# Side-chain changes in a minibinder against a Caballeronia two-component transcriptional regulator

The target is a two-component transcriptional regulator from Caballeronia, possibly a single domain of it.

Target sequence: MAIVLVVDDEPAISSSLSFLLHDVGHEVLTASNGAEALELAEQRNPAVVVSDWLMPVMGGAELRRAFARNSVLCSVPFIFMSGTAHSGETQGTAFLQKPFDVAELLEALAECLRNRAHADPYPR

Starting binder sequence: NEEKEDEAEELVEELIKEGFEDQAEKLAAAALLIMVRKLKNAKSKEEKKKYRKKAKEMVKEFMEDVDKYKDELKEILKILDELEKEEQ

Computed backbone of the complex, before any changes:
């Protein structure tokens, strides 16, 4: 069980994702834009963000940069949902090209959570 | 009726197999499948009523947005309506 923050301004997508992720045992927070997402994240410290890449006001790239500037949130991984192909691997970031199947999202999420679980809680 | 619940699940599985190109539709179909499976596995009358009602809402929303599979969605809705009548 983990706290997952879903960021998407399309209610059909956010409600379906919330249901699907809750069904596999996660607590889900939903935000319709980047500013709302940042506020929720500061309060709840989610384990992973699942965010649309192109959003009005604050897009996915800007949201990730805002997280990176925050000392608590800077290690939170992102899974972006994008209509275009992306190349180049970035630490703590994954891209899912739309249209993706639910299994692809769940696999990416499981990998993000496995990587966080292996982090040393007492770095030397 | 377990036979009708199995038929509803099979119809949703066939819709997913045939595919959706829209992201919201793909996610909604997956959510519908899980809801029908919850209905099938529910042990109490109250849970069955709850999951059946939610499944009907999901199907109706699909029918408003998707033309391609309208006959299949109507059949699923018909099965859910028949289950409701048997409960009453």
């Amino acid at each position: 069980m983990a706290i997952v923050l879903v960021v998407d301004d399309e209610p059909a997508i956010s409600s379906s994702l919330s249901f699907l992720l809750h069904d596999v045992g996660h607590e889900v927070l939903t935000a319709s834009n980047g500013a709302e997402a940042l506020e929720l994240a500061e309060q709840r410290n989610p384990a992973v963000v699942v965010s649309d890449w192109l959003m009005p006001v604050m897009g996915g790239a800007e949201l990730r940069r805002a997280f990176a500037r925050n000392s608590v949130l800077c290690s939170v991984p992102f899974i972006f949902m994008s209509g275009t192909a992306h190349s180049g691997e970035t630490q703590g970031t994954a891209f899912l090209q739309k249209p993706f199947d639910v299994a692809e999202l769940l696999e990416a999420l499981a990998e993000c959570l496995r990587n966080r679980a292996h982090a040393d809680p007492y770095p030397r | 009726n377990e036979e009708k619940e199995d038929e509803a699940e099979e119809l949703v599985e066939e819709l997913i197999k045939e595919g959706f190109e829209d992201q919201a539709e793909k996610l909604a179909a997956a959510a519908l499948l899980i809801m029908v499976r919850k209905l099938k596995n529910a042990k109490s009358k109250e849970e069955k009523k709850k999951y059946r009602k939610k499944a009907k809402e999901m199907v109706k929303e699909f029918m408003e947005d998707v033309d391609k599979y309208k006959d299949e969605l109507k059949e699923i809705l018909k099965i859910l309506d028949e289950l409701e009548k048997e409960e009453q």

Every structure and outcome described here is a computational prediction, not a measurement.

## Helix 2 near the target's Ile13 and Leu20

The first design makes the change A24V in the starting binder, which serves as the template until another design outperforms it. Ala24, in the binder's second helix, only grazes the target's Ala12 and Ile13. This design comes out behind in the prediction and is set aside. Valine packs against both residues and binder Leu27 gains contact with target Ser16, but binder Gln23 loses target Lys98. The closer local fit may come at a cost to its neighbor, though the contacts give no firm explanation.

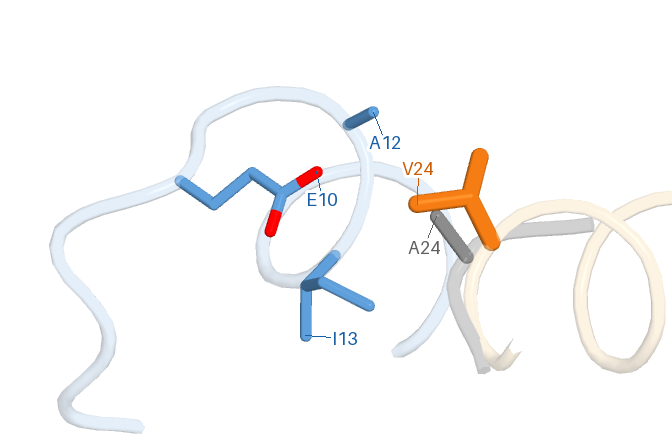
The A24V change near the target's Glu10, Ala12 and Ile13, with the old side chain in gray, the new one in orange and target residues in blue. Each close-up shows one of several predicted models, with close polar atoms joined by dashes; the text counts only contacts that most of the models share.

Further along helix 2, A30G replaces an alanine that rests against the target's Leu20 and Val102. The prediction puts it behind the template. Glycine hardly reaches either residue. Removing the methyl group probably costs some hydrophobic packing, and glycine's flexibility may also destabilize the helix.

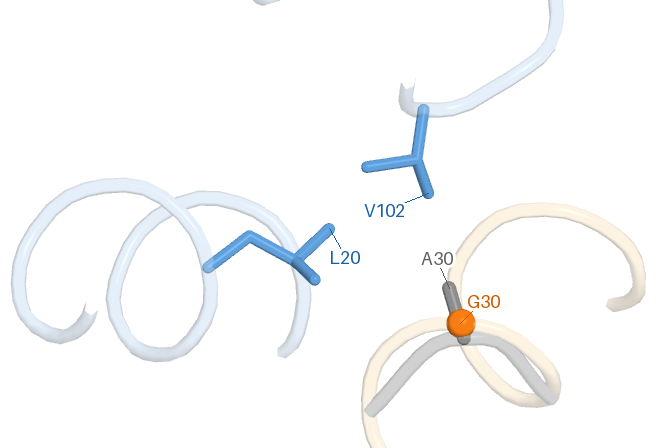
Position 30 in the A30G design, with the target's Leu20 and Val102.

## The surfaces around the target's Glu10 and Asp101

E61L alters a glutamate in helix 3 that has no consistent contact with the target. It comes out ahead in the prediction and becomes the template. Leucine packs on the target's Pro11, and a nonpolar side chain plausibly suits that ring better than a carboxylate, especially with the acidic Glu10 next to it.

Other contacts shift as well. Binder Ala24 now packs on target Ile13, the backbone of binder Ala28 hydrogen-bonds to target Ser16, and binder Asp22 lies near the like charge of target Glu10. The binder's Leu27, Ala31 and Ile34 lose contact with the target's Leu20, Phe19 and Asp23, respectively.

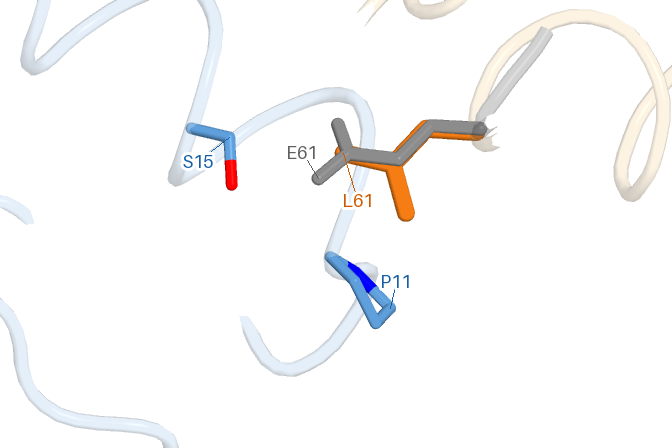
E61L with the target's Pro11 and Ser15, the old binder superimposed on the new pose.

K26E reverses the charge of a helix 2 lysine that lies against the target's Pro99 and Asp101 and forms a salt bridge with the latter. In the prediction, this design falls far behind. Glutamate makes only marginal contact with the target's Phe100 and Asp101. Although binder Asp22 is no longer near target Glu10, exchanging a salt bridge for two opposed acids probably outweighs that relief.

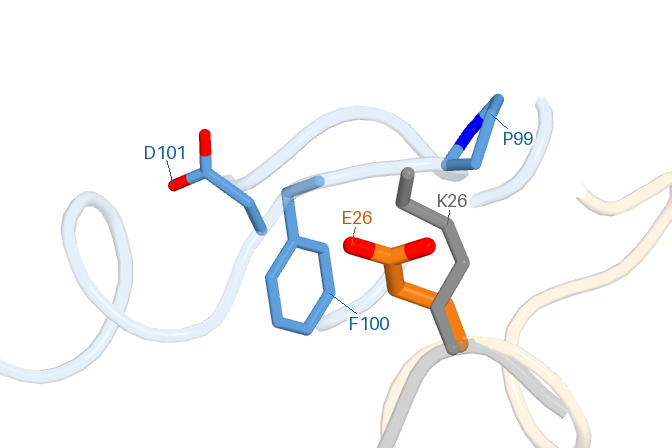
K26E beside the target's Pro99, Phe100 and Asp101.

A24L puts a larger side chain in place of the alanine that now contacts the target's Ile13. It comes out level with the template, which is retained. Leucine reaches both Ala12 and Ile13 on the target. Binder Asp22 is again clear of target Glu10, while binder Lys26 loses its packing on target Asp101. The position appears to have room for leucine without rewarding the extra bulk.

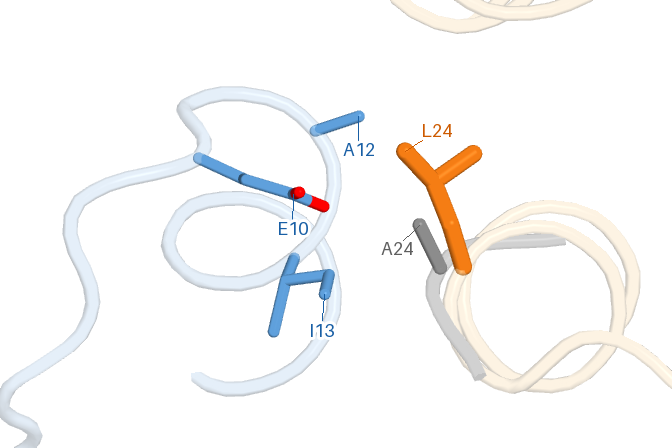
The A24L change, with the target's Glu10, Ala12 and Ile13.

## Charged positions and the target's Ala12 and Ile13

K38R exchanges one basic residue for another in helix 2, where lysine forms a salt bridge with the target's Asp23. The predicted result is essentially unchanged, so lysine stays. Arginine preserves the bridge, which suggests that the two are interchangeable here. The binder's Asp22 and Asp65 also cease to lie close to target Glu10, with no evident benefit in this design.

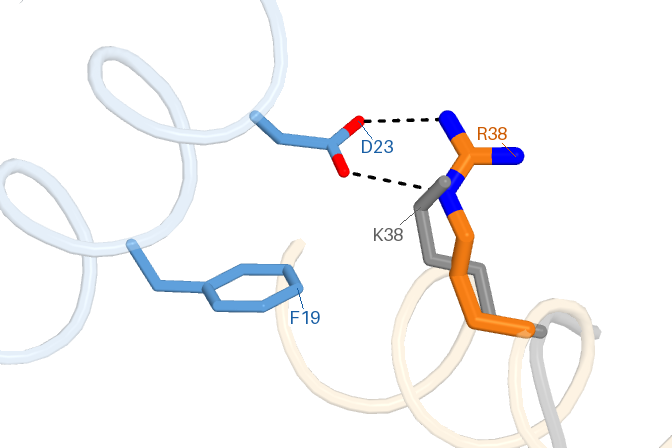
K38R alongside the target's Phe19 and Asp23.

D22T acts on the loop just before helix 2, where the binder's aspartate sits near the target's Glu10. The prediction places this design ahead, and it is carried forward with E61L. Threonine merely brushes target Pro99. Binder Gln23 gains packing on target Ile13, and binder Lys26 gives up its packing on target Asp101. Since threonine adds so little contact, the likely benefit is the removal of a negative charge near an acidic part of the target.

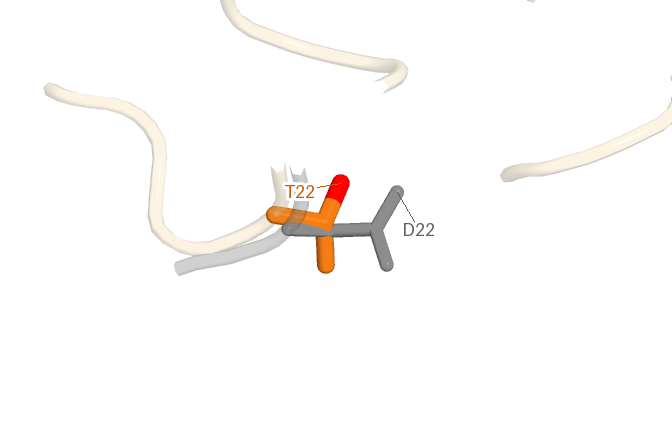
The D22T change, with no target residue near enough to be drawn.

The next design combines A24V/D65A. In the template, Ala24 packs on the target's Ile13, and Asp65 of helix 3 lies close to the target's Glu10. Together the changes come out ahead in the prediction, and both enter the template.

Valine keeps the Ile13 contact, while alanine at 65 lightly touches the target's Glu10 and Ala12. Binder Leu61 gains packing on target Pro11 and Ala12. The contact between binder Gln23 and target Ile13 disappears, as does the hydrogen bond from binder Ala28 to target Ser16. Reduced repulsion may let helix 3 settle against the target. Neither change can be credited separately, however: D65A is never tested alone, and A24V alone fell behind on a different template.

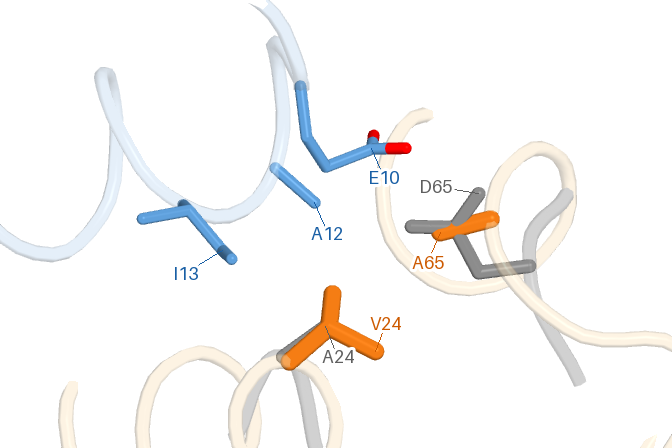
A24V/D65A with the target's Glu10, Ala12 and Ile13.

E46K reverses a charge in helix 3, at a glutamate that makes no lasting contact with the target. This design comes out neither ahead nor behind in the prediction and is not kept. Lysine also stays out of contact, so charge at this position probably matters little to the interface.

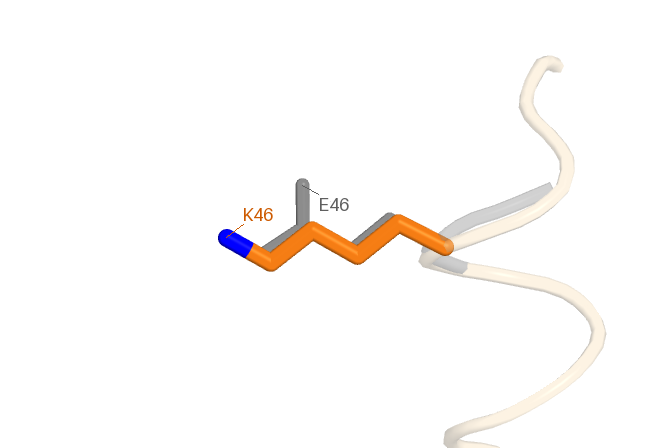
The E46K change, with no target residue within drawing range.

## The target's hydrophobic patch and its rim

L27F/M58Q changes both contacting helices. The binder's Leu27 packs on target Leu17, and its Met58 lies against target Ser15 and Ser16. The pair draws level with the template in the prediction, and neither change is adopted.

Phenylalanine contacts the target's Ile13, Leu17, Leu20, Met81, Phe100, Val102 and Leu105, while glutamine replaces methionine's packing with a hydrogen bond to target Ser16. The binder's Lys26 and Ala30 gain contact with target Phe100 and Leu20, respectively, but its Gln23 loses target Pro99 and its Tyr51 loses target Phe19. These gains and losses may offset one another, and this design alone cannot separate the two changes.

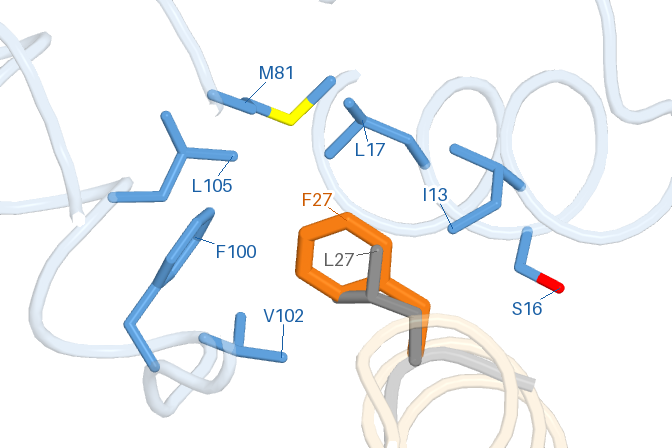
The L27F change, with the target's Ile13, Ser16, Leu17, Met81, Phe100, Val102 and Leu105.

A30E introduces an acid where the template's alanine now only skims the target's Leu20 and Val102. The prediction shows no real difference, and alanine remains. Glutamate packs on Val102, and binder Lys26 regains packing on target Asp101. Glutamate is well suited to helices, and its methylene groups may provide the contact while its charge stays exposed to solvent.

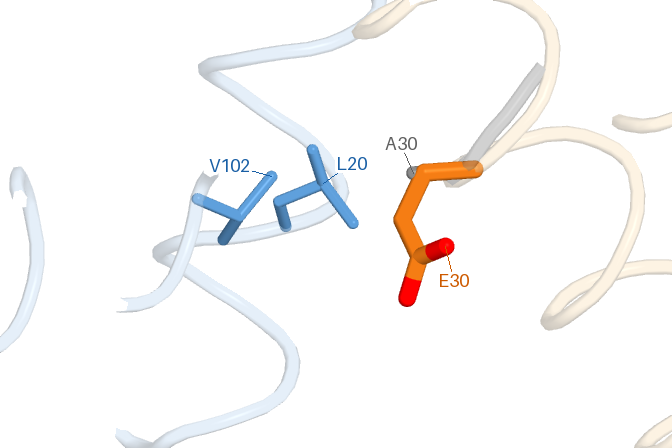
A30E next to the target's Leu20 and Val102.

Q23W replaces a helix 2 glutamine that lies along the target's Lys98, Pro99 and Phe100 and hydrogen-bonds to the Phe100 backbone. It comes out far behind in the prediction. Tryptophan nevertheless retains all those interactions and also reaches the target's Ile13 and Met81. Binder Leu27 gains target Ser16, while binder Lys26 loses target Pro99. The contacts do not account for so large a drop. One possibility is that the rigid indole fits poorly against this loop and displaces the neighboring lysine.

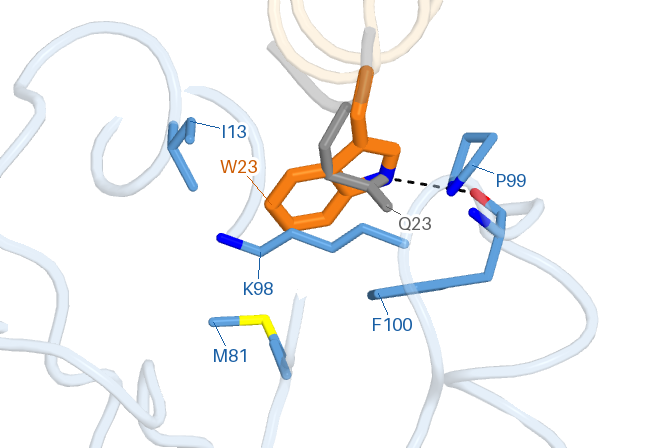
Q23W among the target's Ile13, Met81, Lys98, Pro99 and Phe100.

A28S adds a hydroxyl to a helix 2 alanine that is in slight contact with the target's Ser16. The design is predicted to be on a par with the template and is not taken forward. Serine only grazes the target's Ala12 and Ser16, forming no hydrogen bond to either, and binder Met58 trades target Ser15 for Ala12. Either small side chain seems acceptable here.

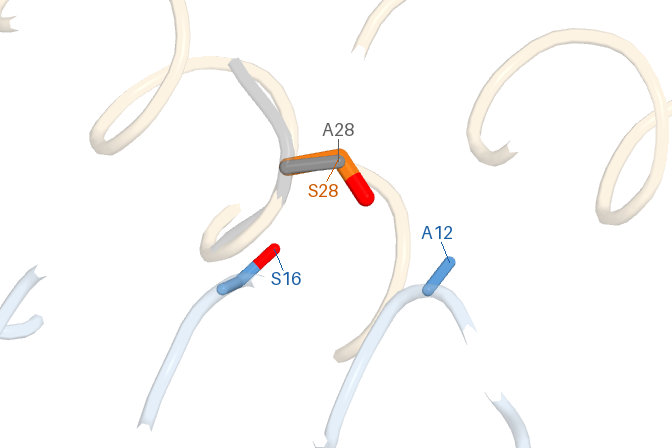
A28S near the target's Ala12 and Ser16.

L27F is then made on its own, again replacing the leucine that contacts the target's Leu17. It comes out even in the prediction, leaving the template as it is. The ring packs among the target's Ile13, Leu17, Met81, Phe100, Val102 and Leu105. Binder Gln23 also gains target Ile13, and binder Val24 gains target Ala12. The patch thus accommodates an aromatic residue, but the broader contact brings no predicted advantage. The result also suggests that M58Q had little effect in the earlier pair.

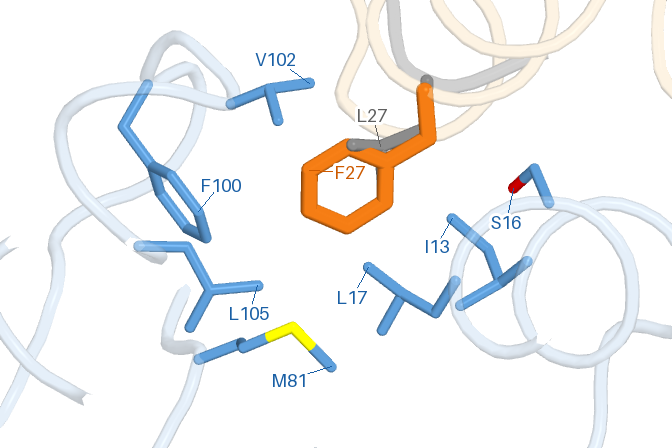
L27F surrounded by the target's Ile13, Ser16, Leu17, Met81, Phe100, Val102 and Leu105.

## Helix 2 near the target's Phe19 and Val102

K38L removes the charge from a binder lysine that packs on the target's Phe19 and forms a salt bridge with its Asp23. The prediction leaves this design about where the template stands, and lysine is retained. Leucine scarcely touches either residue, and binder Tyr51 also loses target Phe19. This salt bridge appears dispensable, perhaps because water competes effectively for charges at the edge of the interface.

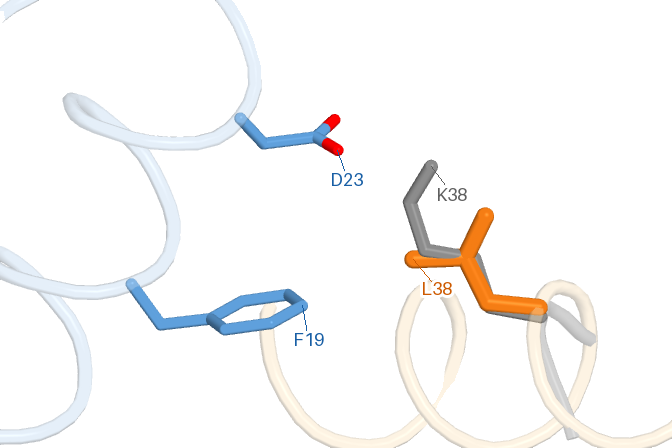
K38L with the target's Phe19 and Asp23.

A30G is made on the current template, where the alanine has only faint contact with the target's Leu20 and Val102. As before, it comes out behind in the prediction. Glycine has no persistent target contact. Because there was little packing to lose, and because glutamate is tolerated here, a less stable helix 2 is a plausible cause.

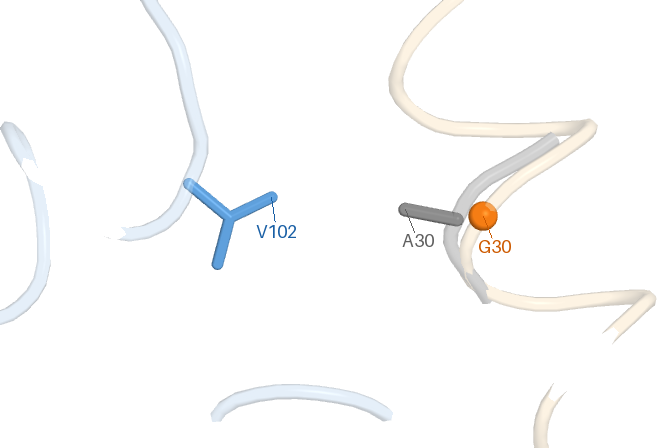
The A30G change, with the target's Val102.

## What the target wants from a binder

The best design carries D22T/A24V/E61L/D65A. It comes out far ahead of the starting binder in the prediction, and its interface is modelled with confidence.

Final binder sequence: NEEKEDEAEELVEELIKEGFETQVEKLAAAALLIMVRKLKNAKSKEEKKKYRKKAKEMVKLFMEAVDKYKDELKEILKILDELEKEEQ

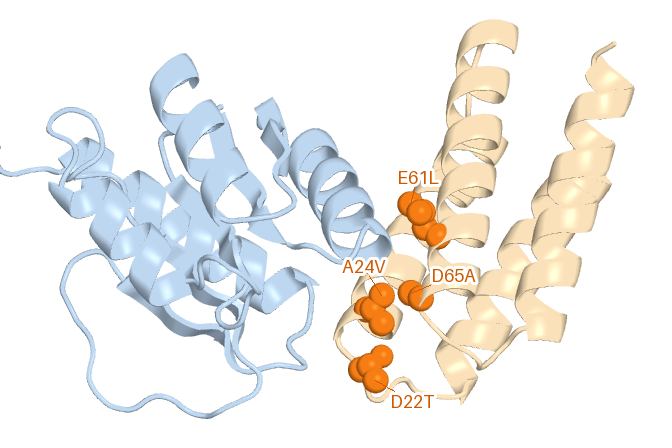
The whole final complex, with the target in pale blue, the binder in pale orange and the side chains that differ from the start as orange spheres.

The predictions favor a binder that holds the target's loop from Lys98 to Asp101 with Gln23 and Lys26. Glutamine supplies packing and a hydrogen bond to the target's backbone, and lysine pairs with Asp101. Tryptophan at 23 and glutamate at 26 bring large predicted losses.

Along the target's helix from Pro11 to Leu20, the modelled interface is mostly nonpolar. The binder's Leu61 covers Pro11 and Ala12, its Val24 meets Ile13, and its Leu27 meets Leu17. Binder Met58 and Ala31 flank target Ser16, while the binder's Ile34, Met35, Lys38, Tyr51 and Lys54 gather around target Phe19. Of these binder residues, only Leu61 shows a predicted gain as a single change. Extra bulk at 24 or 27 gives no gain on its own, and the charge at 38 appears optional.

Near the target's Glu10, the predictions favor uncharged binder residues over acids at 22 and 61, and possibly at 65. At position 30, they favor a helix-forming residue such as alanine or glutamate over glycine.